# Mutations in an antibody Fv designed against a Maritimibacter DUF1330 protein

The target was a DUF1330 domain-containing protein from Maritimibacter: MGYEIEMRLWVRPGEDAGFQDYGSRTVAIMARHGARLLDVARPDAVNGPQEILRLRFPSQEAFGAYREDPALAALSDLRARVVKKTEVTA

The starting Fv was: VH: QVQLQQSGAELMKPGASVKISCKATGYTITDYYMEWVKQRPGHGLEWIGEIDPKKGITHYNEKFKGKATFTADKSSNTAYMQLSSLTSEDSAVYYCARPGKKPSIPLGYWGQGTSVTVSS VL: DIKMTQSPSSMYASLGERVTITCKASQDIYSILNWFQQKPGKSPKTLIYRADKLADGVPSRFSGSGSGQDYSLTISSLEYEDMGIYYCLQSVGVPMTFGSGTKLEIK

Here is the predicted structure of the unmutated complex.
Amino acid sequence: MGYEIEMRLWVRPGEDAGFQDYGSRTVAIMARHGARLLDVARPDAVNGPQEILRLRFPSQEAFGAYREDPALAALSDLRARVVKKTEVTA
Amino acid sequence: QVQLQQSGAELMKPGASVKISCKATGYTITDYYMEWVKQRPGHGLEWIGEIDPKKGITHYNEKFKGKATFTADKSSNTAYMQLSSLTSEDSAVYYCARPGKKPSIPLGYWGQGTSVTVSS
Amino acid sequence: DIKMTQSPSSMYASLGERVTITCKASQDIYSILNWFQQKPGKSPKTLIYRADKLADGVPSRFSGSGSGQDYSLTISSLEYEDMGIYYCLQSVGVPMTFGSGTKLEIK
Repeated sequence: MGYEIEMRLWVRPGEDAGFQDYGSRTVAIMARHGARLLDVARPDAVNGPQEILRLRFPSQEAFGAYREDPALAALSDLRARVVKKTEVTA
Repeated sequence: QVQLQQSGAELMKPGASVKISCKATGYTITDYYMEWVKQRPGHGLEWIGEIDPKKGITHYNEKFKGKATFTADKSSNTAYMQLSSLTSEDSAVYYCARPGKKPSIPLGYWGQGTSVTVSS
Repeated sequence: DIKMTQSPSSMYASLGERVTITCKASQDIYSILNWFQQKPGKSPKTLIYRADKLADGVPSRFSGSGSGQDYSLTISSLEYEDMGIYYCLQSVGVPMTFGSGTKLEIK
């Protein structure tokens, strides 16, 4: 029933403040779709992700609705500026 | 109609373990997480953790890791919480709860509560 | 952990009075806040979800408001059946955390 995912995020150099802004905005959107933030890790690895989120949506459909949310699409320019790479596993 | 029926009150000695049951009727437990909540007399509510009965995945409030253990039995439609190494701090009413129909209702249906008293 | 600071811890109010209970979160919780009522000897019951949405079967004298870190529950005209303990809950993060509760007494 619940849909758990892990997001690994690589942040572009010098964009930590913008990445925090992006993160706050996306957490708000995820929360409107019933997501709960299970864990946040910020590994100190040179070539690894700077942030790992573990999330649970109520269903795969809720995650899909989040992905299609126009509010998320409105963040595409900010995302491109601050996020180097994202890996999502279910 | 969804109902959560918990096992009866327990009077326990320090150092013992107790297992609280939560039998669900009106739905299949593998369709929803089961949440567990502690209420001490005269104190507030504390979330203990949750189990996905379908996959066996658990999440514990760090405060309760090593204290509480969740299991579920699909065939009896029943979730369980075991409390180990009981102390007076474990004297409380314990609830099971299930998410509501709306995505942002994490505790929509509640069991009646199970009182655990740990005497010296 | 997200700390929920609820006030007051207890209060007396007369029938028909307007009652307001507040919760402050230690960080933005994006209006993902529930309000619960627990009547004596009963399990908690959801009153409000997503800060301002009335749960099914809850009287319209109950309302919720707030955003960011600051949230309120209001009873527009207190009824005797409203006596009990009220809790807020954030469910954005793990652990989910409750306010410490407000005991509402009549008279």

The site spanned a helical face (Val27 to His33), strand residues including Arg36, Leu37, Leu38 and Arg56, and nearby loops. Binder residues carry VH or VL, and unmarked residues are the target's. Numbering is sequential along each chain. All structures and binding effects described here were computed, not observed.

## 1. VL Val92Asp and VL Val94Asp

Both valines made backbone hydrogen bonds with Leu37, and VL Val94 also packed against Arg36 and Leu38. According to the model, the mutations greatly diminished binding. No reliable pose emerged, possibly because carboxylates are costly to bury beside leucines.

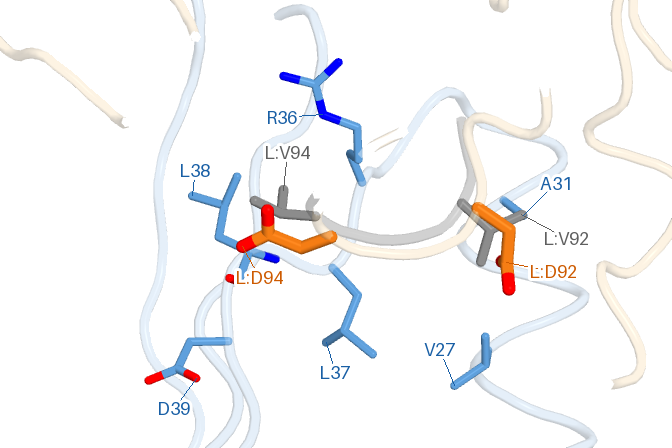
VL Val92Asp and Val94Asp laid onto the starting pose near Arg36, Leu37 and Leu38, with old side chains gray, new ones orange and target residues blue. The close-ups each come from a single predicted structure, whose polar contacts are dashed; the text counts only contacts that most of the models share.

## 2. VH Tyr32Arg and VH Ile57Leu

VH Tyr32 grazed Met1, and VH Ile57 grazed Glu4. The variant was predicted to be a much worse binder than the working design. Its placement was uncertain, and such marginal contacts did not explain the loss.

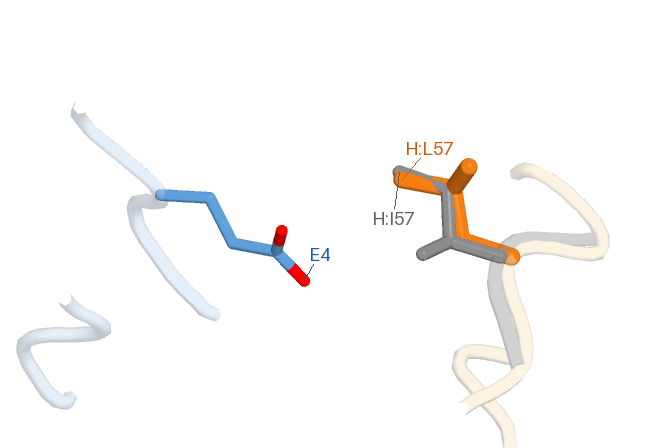
VH Ile57Leu near Glu4, laid onto the earlier pose.

## 3. VH Tyr33Gln and VL Val94Phe

VH Tyr33 lay against Arg56, while VL Val94 contacted Arg36, Leu37 and Leu38. The predicted consequence was a loss of binding. The model found no dependable pose. Removing the ring from Arg56 or crowding the strand with phenylalanine could each have contributed.

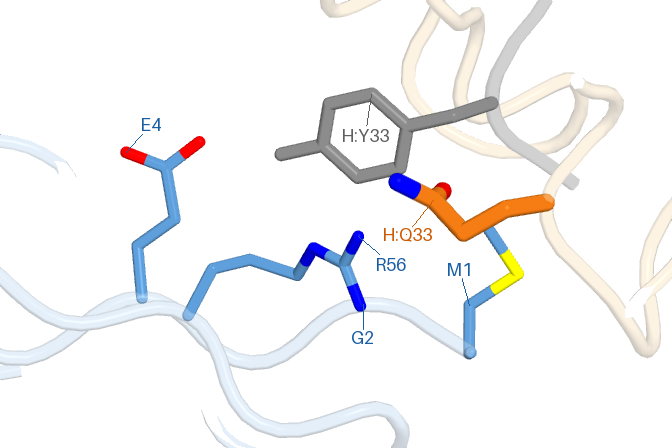
VH Tyr33Gln with Met1, Gly2, Glu4 and Arg56.

## 4. VH Pro106Asn

VH Pro106, in CDR-H3, only brushed Arg36. With asparagine in place, the modelled binder underperformed the working design. It could not be placed confidently, perhaps because proline had been holding the loop in shape.

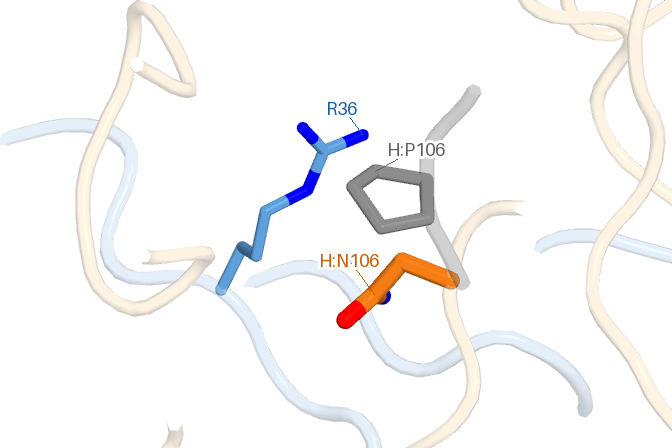
VH Pro106Asn near Arg36.

## 5. VH Glu35Trp

VH Glu35 formed a salt bridge with Arg36. The computed outcome was strongly negative for binding, with no reliable pose. Tryptophan removed the arginine's countercharge and was probably too bulky as well.

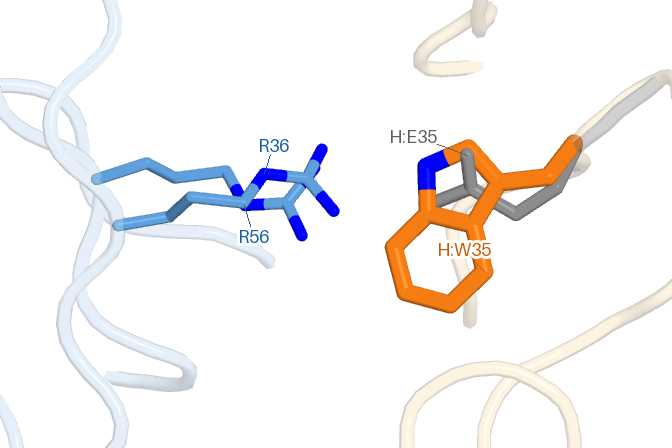
VH Glu35Trp near Arg36 and Arg56, laid onto the earlier pose.

## 6. VH Lys54Leu and VH Pro103Tyr

VH Lys54 had no stable target contact, and VH Pro103 rested on His33. All told, the variant was predicted to bind far more strongly, and it became the working design.

VH Leu54 packed against Met1, as VH Tyr33 and VH Asp52 now did too. VH Tyr103 kept the His33 contact and reached Pro58 and Ala62. Both mutations plausibly buried more nonpolar surface, but their contributions were not separated.

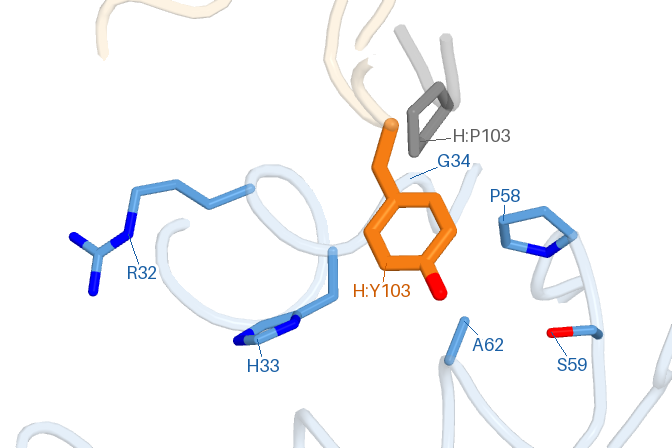
VH Pro103Tyr with His33, Pro58 and Ala62.

## 7. VH Leu54Phe and VL Ser91Trp

VH Leu54 covered Met1, and VL Ser91 skimmed Arg36. The model indicated that the pair sharply diminished binding. No pose was dependable, and either aromatic ring may have exceeded the space available.

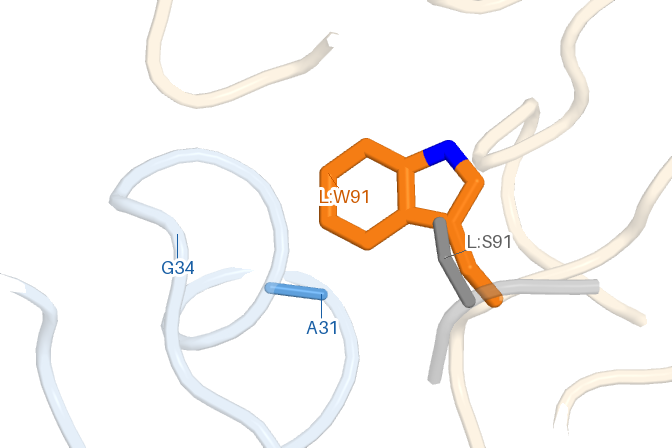
VL Ser91Trp near Ala31 and Gly34.

## 8. VH Tyr32Trp

VH Tyr32 made only glancing contact with Met1. The modelled variant looked like a much worse binder than the working design.

Tryptophan was equally peripheral. Hydrogen bonds appeared between the backbones of VH Asp31 and Met1 and between VH Tyr103 and Glu61, but VH Tyr33 lost its packing on Met1, and VH Tyr103 on His33. Replacing this tyrosine probably disturbed the neighboring loops.

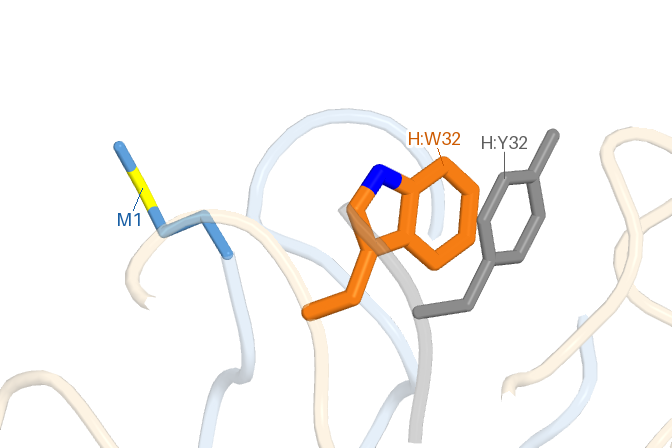
VH Tyr32Trp near Met1.

## 9. VL Ile32Trp

VL Ile32 sat against Ala31 on the helix. The predicted consequence was a large loss of binding, and the pose became uncertain. Such a close approach to the helix probably left no room for an indole ring.

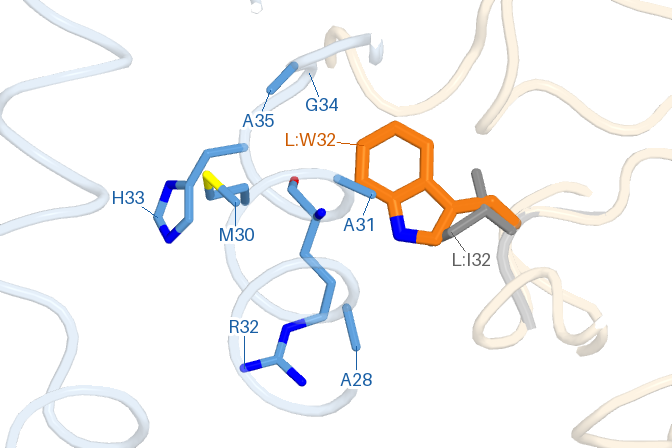
VL Ile32Trp near Ala28, Ala31 and Arg32, laid onto the earlier pose.

## 10. VH Tyr33Leu and VL Ser91Pro

VH Tyr33 packed against Met1, Gly2 and Arg56, whereas VL Ser91 hardly reached Arg36. With both mutations, the binder fell far below the working design in predicted binding. No reliable pose remained. The missing ring may have mattered, as in trial 3, or proline may have distorted CDR-L3.

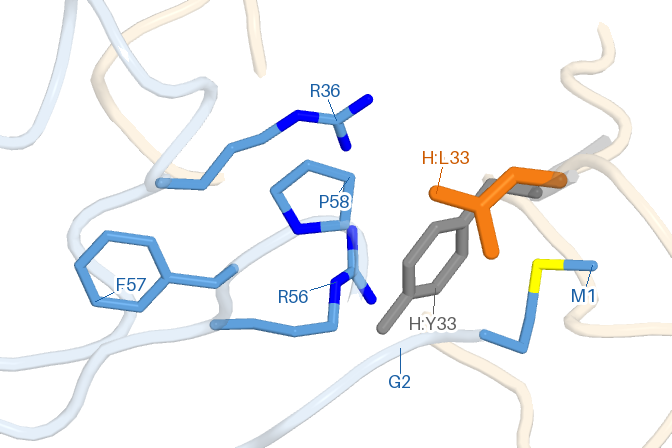
VH Tyr33Leu with Met1, Gly2 and Arg56.

## 11. VH Tyr32Trp and VL Met96Glu

VH Tyr32 grazed Met1, and VL Met96 lay along Arg36. The computed outcome was strongly negative for binding.

VL Glu96 kept the packing and added a salt bridge to Arg36. However, VH Glu35 lost a bridge it had by then formed with Arg56, and VH Tyr103 left His33 and Ala62. The still peripheral tryptophan had produced a large predicted loss alone, so the glutamate could be said only not to have rescued it.

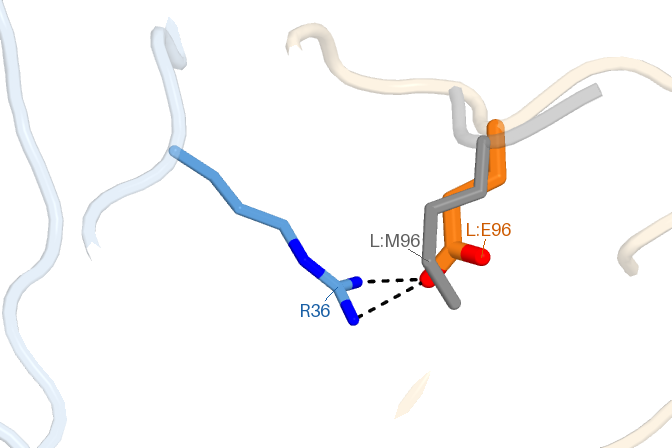
VL Met96Glu with Arg36.

## 12. VL Arg50Glu and VL Val92Ile

VL Arg50 packed against the like-charged Arg32, and VL Val92 made a backbone hydrogen bond with Leu37. Overall, the variant was predicted to bind more strongly, and both mutations were carried forward.

VL Glu50 still packed on Arg32, without a salt bridge. VL Ile92 retained the backbone bond and added packing on Val27, Ala31 and Leu37, although VL Val94 lost its Arg36 contact. Relief of repulsion, fuller hydrophobic packing or both could account for the gain.

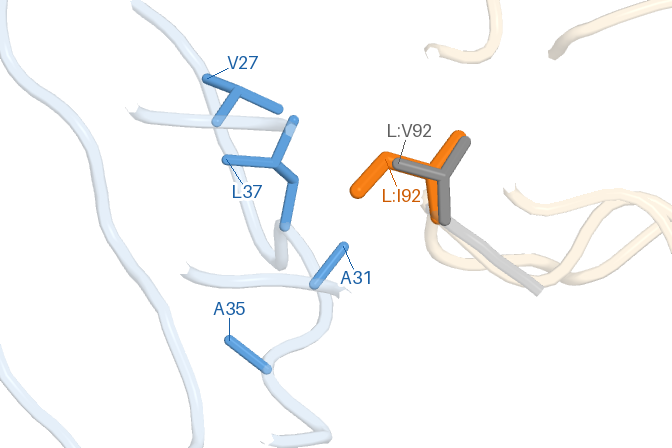
VL Val92Ile with Val27, Ala31 and Leu37.

## 13. VL Gly93His

VL Gly93 lightly contacted Leu37. According to the model, histidine enhanced binding, and it joined the working design.

The histidine itself made little contact, but neighboring VL Val94 gained packing on Leu37. Replacing a flexible glycine may have steadied CDR-L3 against the strand.

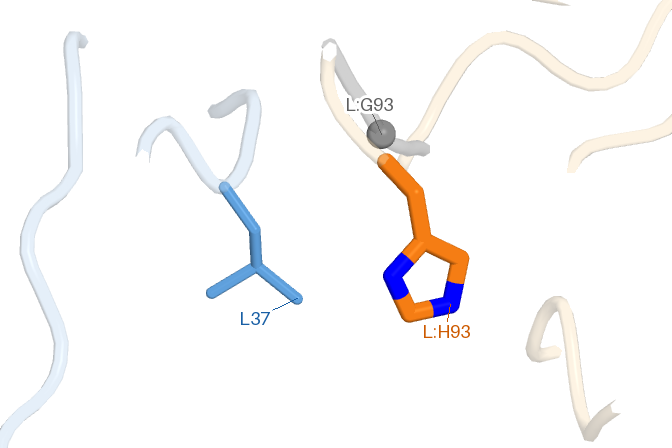
VL Gly93His near Leu37.

## 14. VH Thr30Phe

VH Thr30 lay at the interface rim, just reaching Met1. The modelled variant looked neither better nor worse than the working design and was not retained. Phenylalanine also only grazed Met1, so it probably buried little new surface.

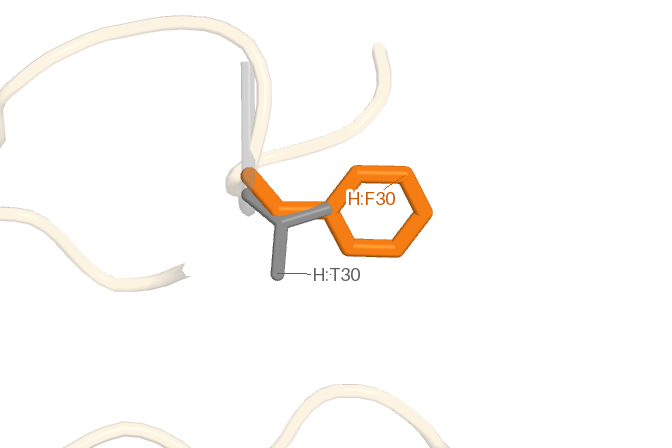
VH Thr30Phe, with no target residue close enough to be drawn.

## 15. VH Pro106Ala

VH Pro106 had marginal contact with Arg36. The predicted consequence of alanine was a loss of binding.

Alanine made no lasting contact, and the pose shifted. VH Tyr33 moved from Met1, Gly2 and Arg56 to Pro58, VH Ile57 reached Met1, and VH His59 hydrogen-bonded to Arg56. Together with trial 4, this suggested a structural role for the proline.

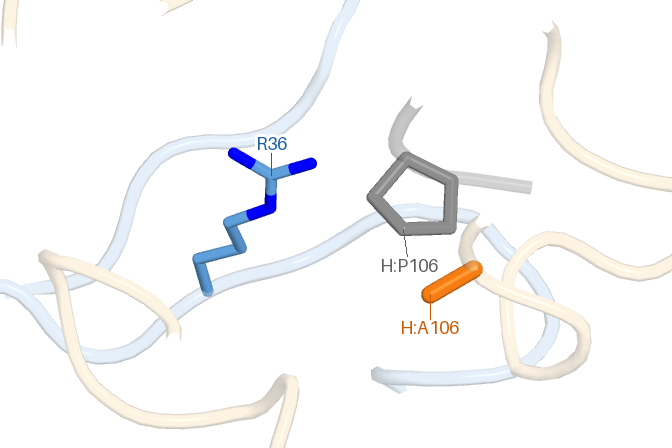
VH Pro106Ala near Arg36.

## 16. VH Tyr103Arg and VL Asp28Gln

VH Tyr103 packed against His33, Pro58 and Ala62, and VL Asp28 brushed Ser24. With these mutations, the modelled binder underperformed the working design.

VL Gln28 stayed peripheral, and VH Arg103 only skimmed Ala31, Arg32 and Gly34. VH His59 gained a hydrogen bond to Arg56, but VH Glu35 lost its bridge there, and VH Tyr33 and VH Asp52 left Met1. Loss of the aromatic packing was the likelier cause, though it was not isolated.

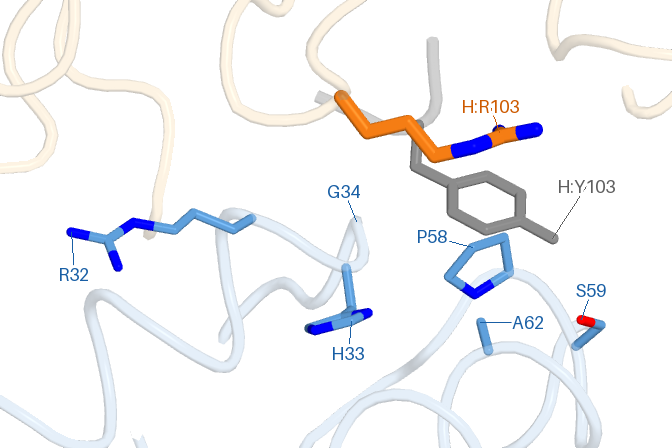
VH Tyr103Arg with Arg32, His33, Pro58 and Ala62.

## 17. VH Leu54Met and VL Asp28Glu

VH Leu54 packed against Met1, and VL Asp28 grazed Ser24. The computed outcome was essentially flat, so the working design stood. Methionine preserved the Met1 contact, while glutamate made no stable contact. Both conservative changes appeared to be tolerated.

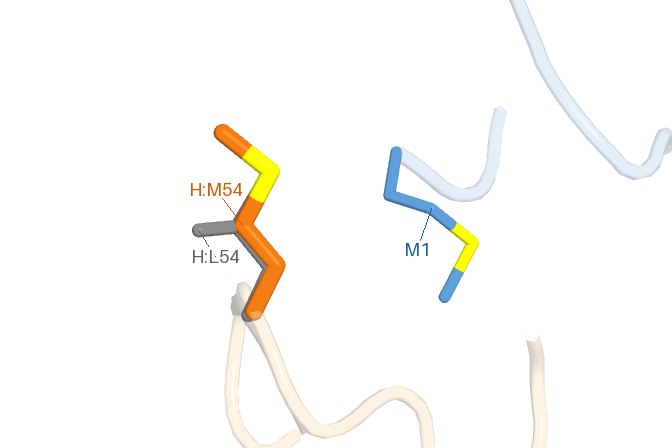
VH Leu54Met with Met1.

## The resulting design

The best design, from trial 13, carried VH Lys54Leu and Pro103Tyr with VL Arg50Glu, Val92Ile and Gly93His. It had a confidently modelled interface and was predicted to bind far better than the starting Fv.

Its sequence was: VH: QVQLQQSGAELMKPGASVKISCKATGYTITDYYMEWVKQRPGHGLEWIGEIDPLKGITHYNEKFKGKATFTADKSSNTAYMQLSSLTSEDSAVYYCARPGKKYSIPLGYWGQGTSVTVSS VL: DIKMTQSPSSMYASLGERVTITCKASQDIYSILNWFQQKPGKSPKTLIYEADKLADGVPSRFSGSGSGQDYSLTISSLEYEDMGIYYCLQSIHVPMTFGSGTKLEIK

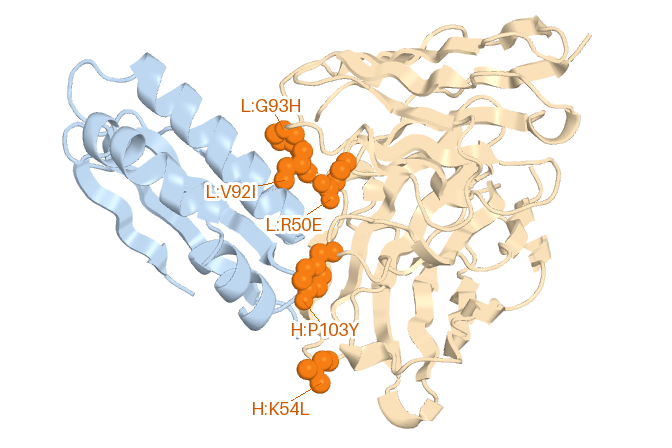
The final complex, with the target pale blue, the binder pale orange and side chains that differ from the start as orange spheres.

## What the predictions favored

The predictions favored acidic VH Glu35 and VH Glu50 opposite Arg36 and Arg56, with aromatic VH Tyr33 against Arg56 and the N-terminus. They also favored leucine or methionine at VH 54 over Met1, and tyrosine at VH 103 across His33, Pro58 and Ala62.

On the light chain, aliphatic residues at VL 32, 92 and 94 suited the surface formed by Val27, Ala31, Leu37 and Leu38, with VL 92 and 94 keeping their backbone bonds to Leu37. Glutamate at VL 50 suited Arg32, although it was introduced only alongside VL Ile92. VL His93, VH Tyr32 and VH Pro106 seemed to help indirectly, by supporting the loops.

The predictions argued against tryptophan at VH 32, VH 35 or VL 32, paired aspartates at VL 92 and 94, and replacement of VH Pro106. Variants that replaced VH Tyr33, VH Tyr103 or VL Ser91 also fared worse, though always with a second mutation present.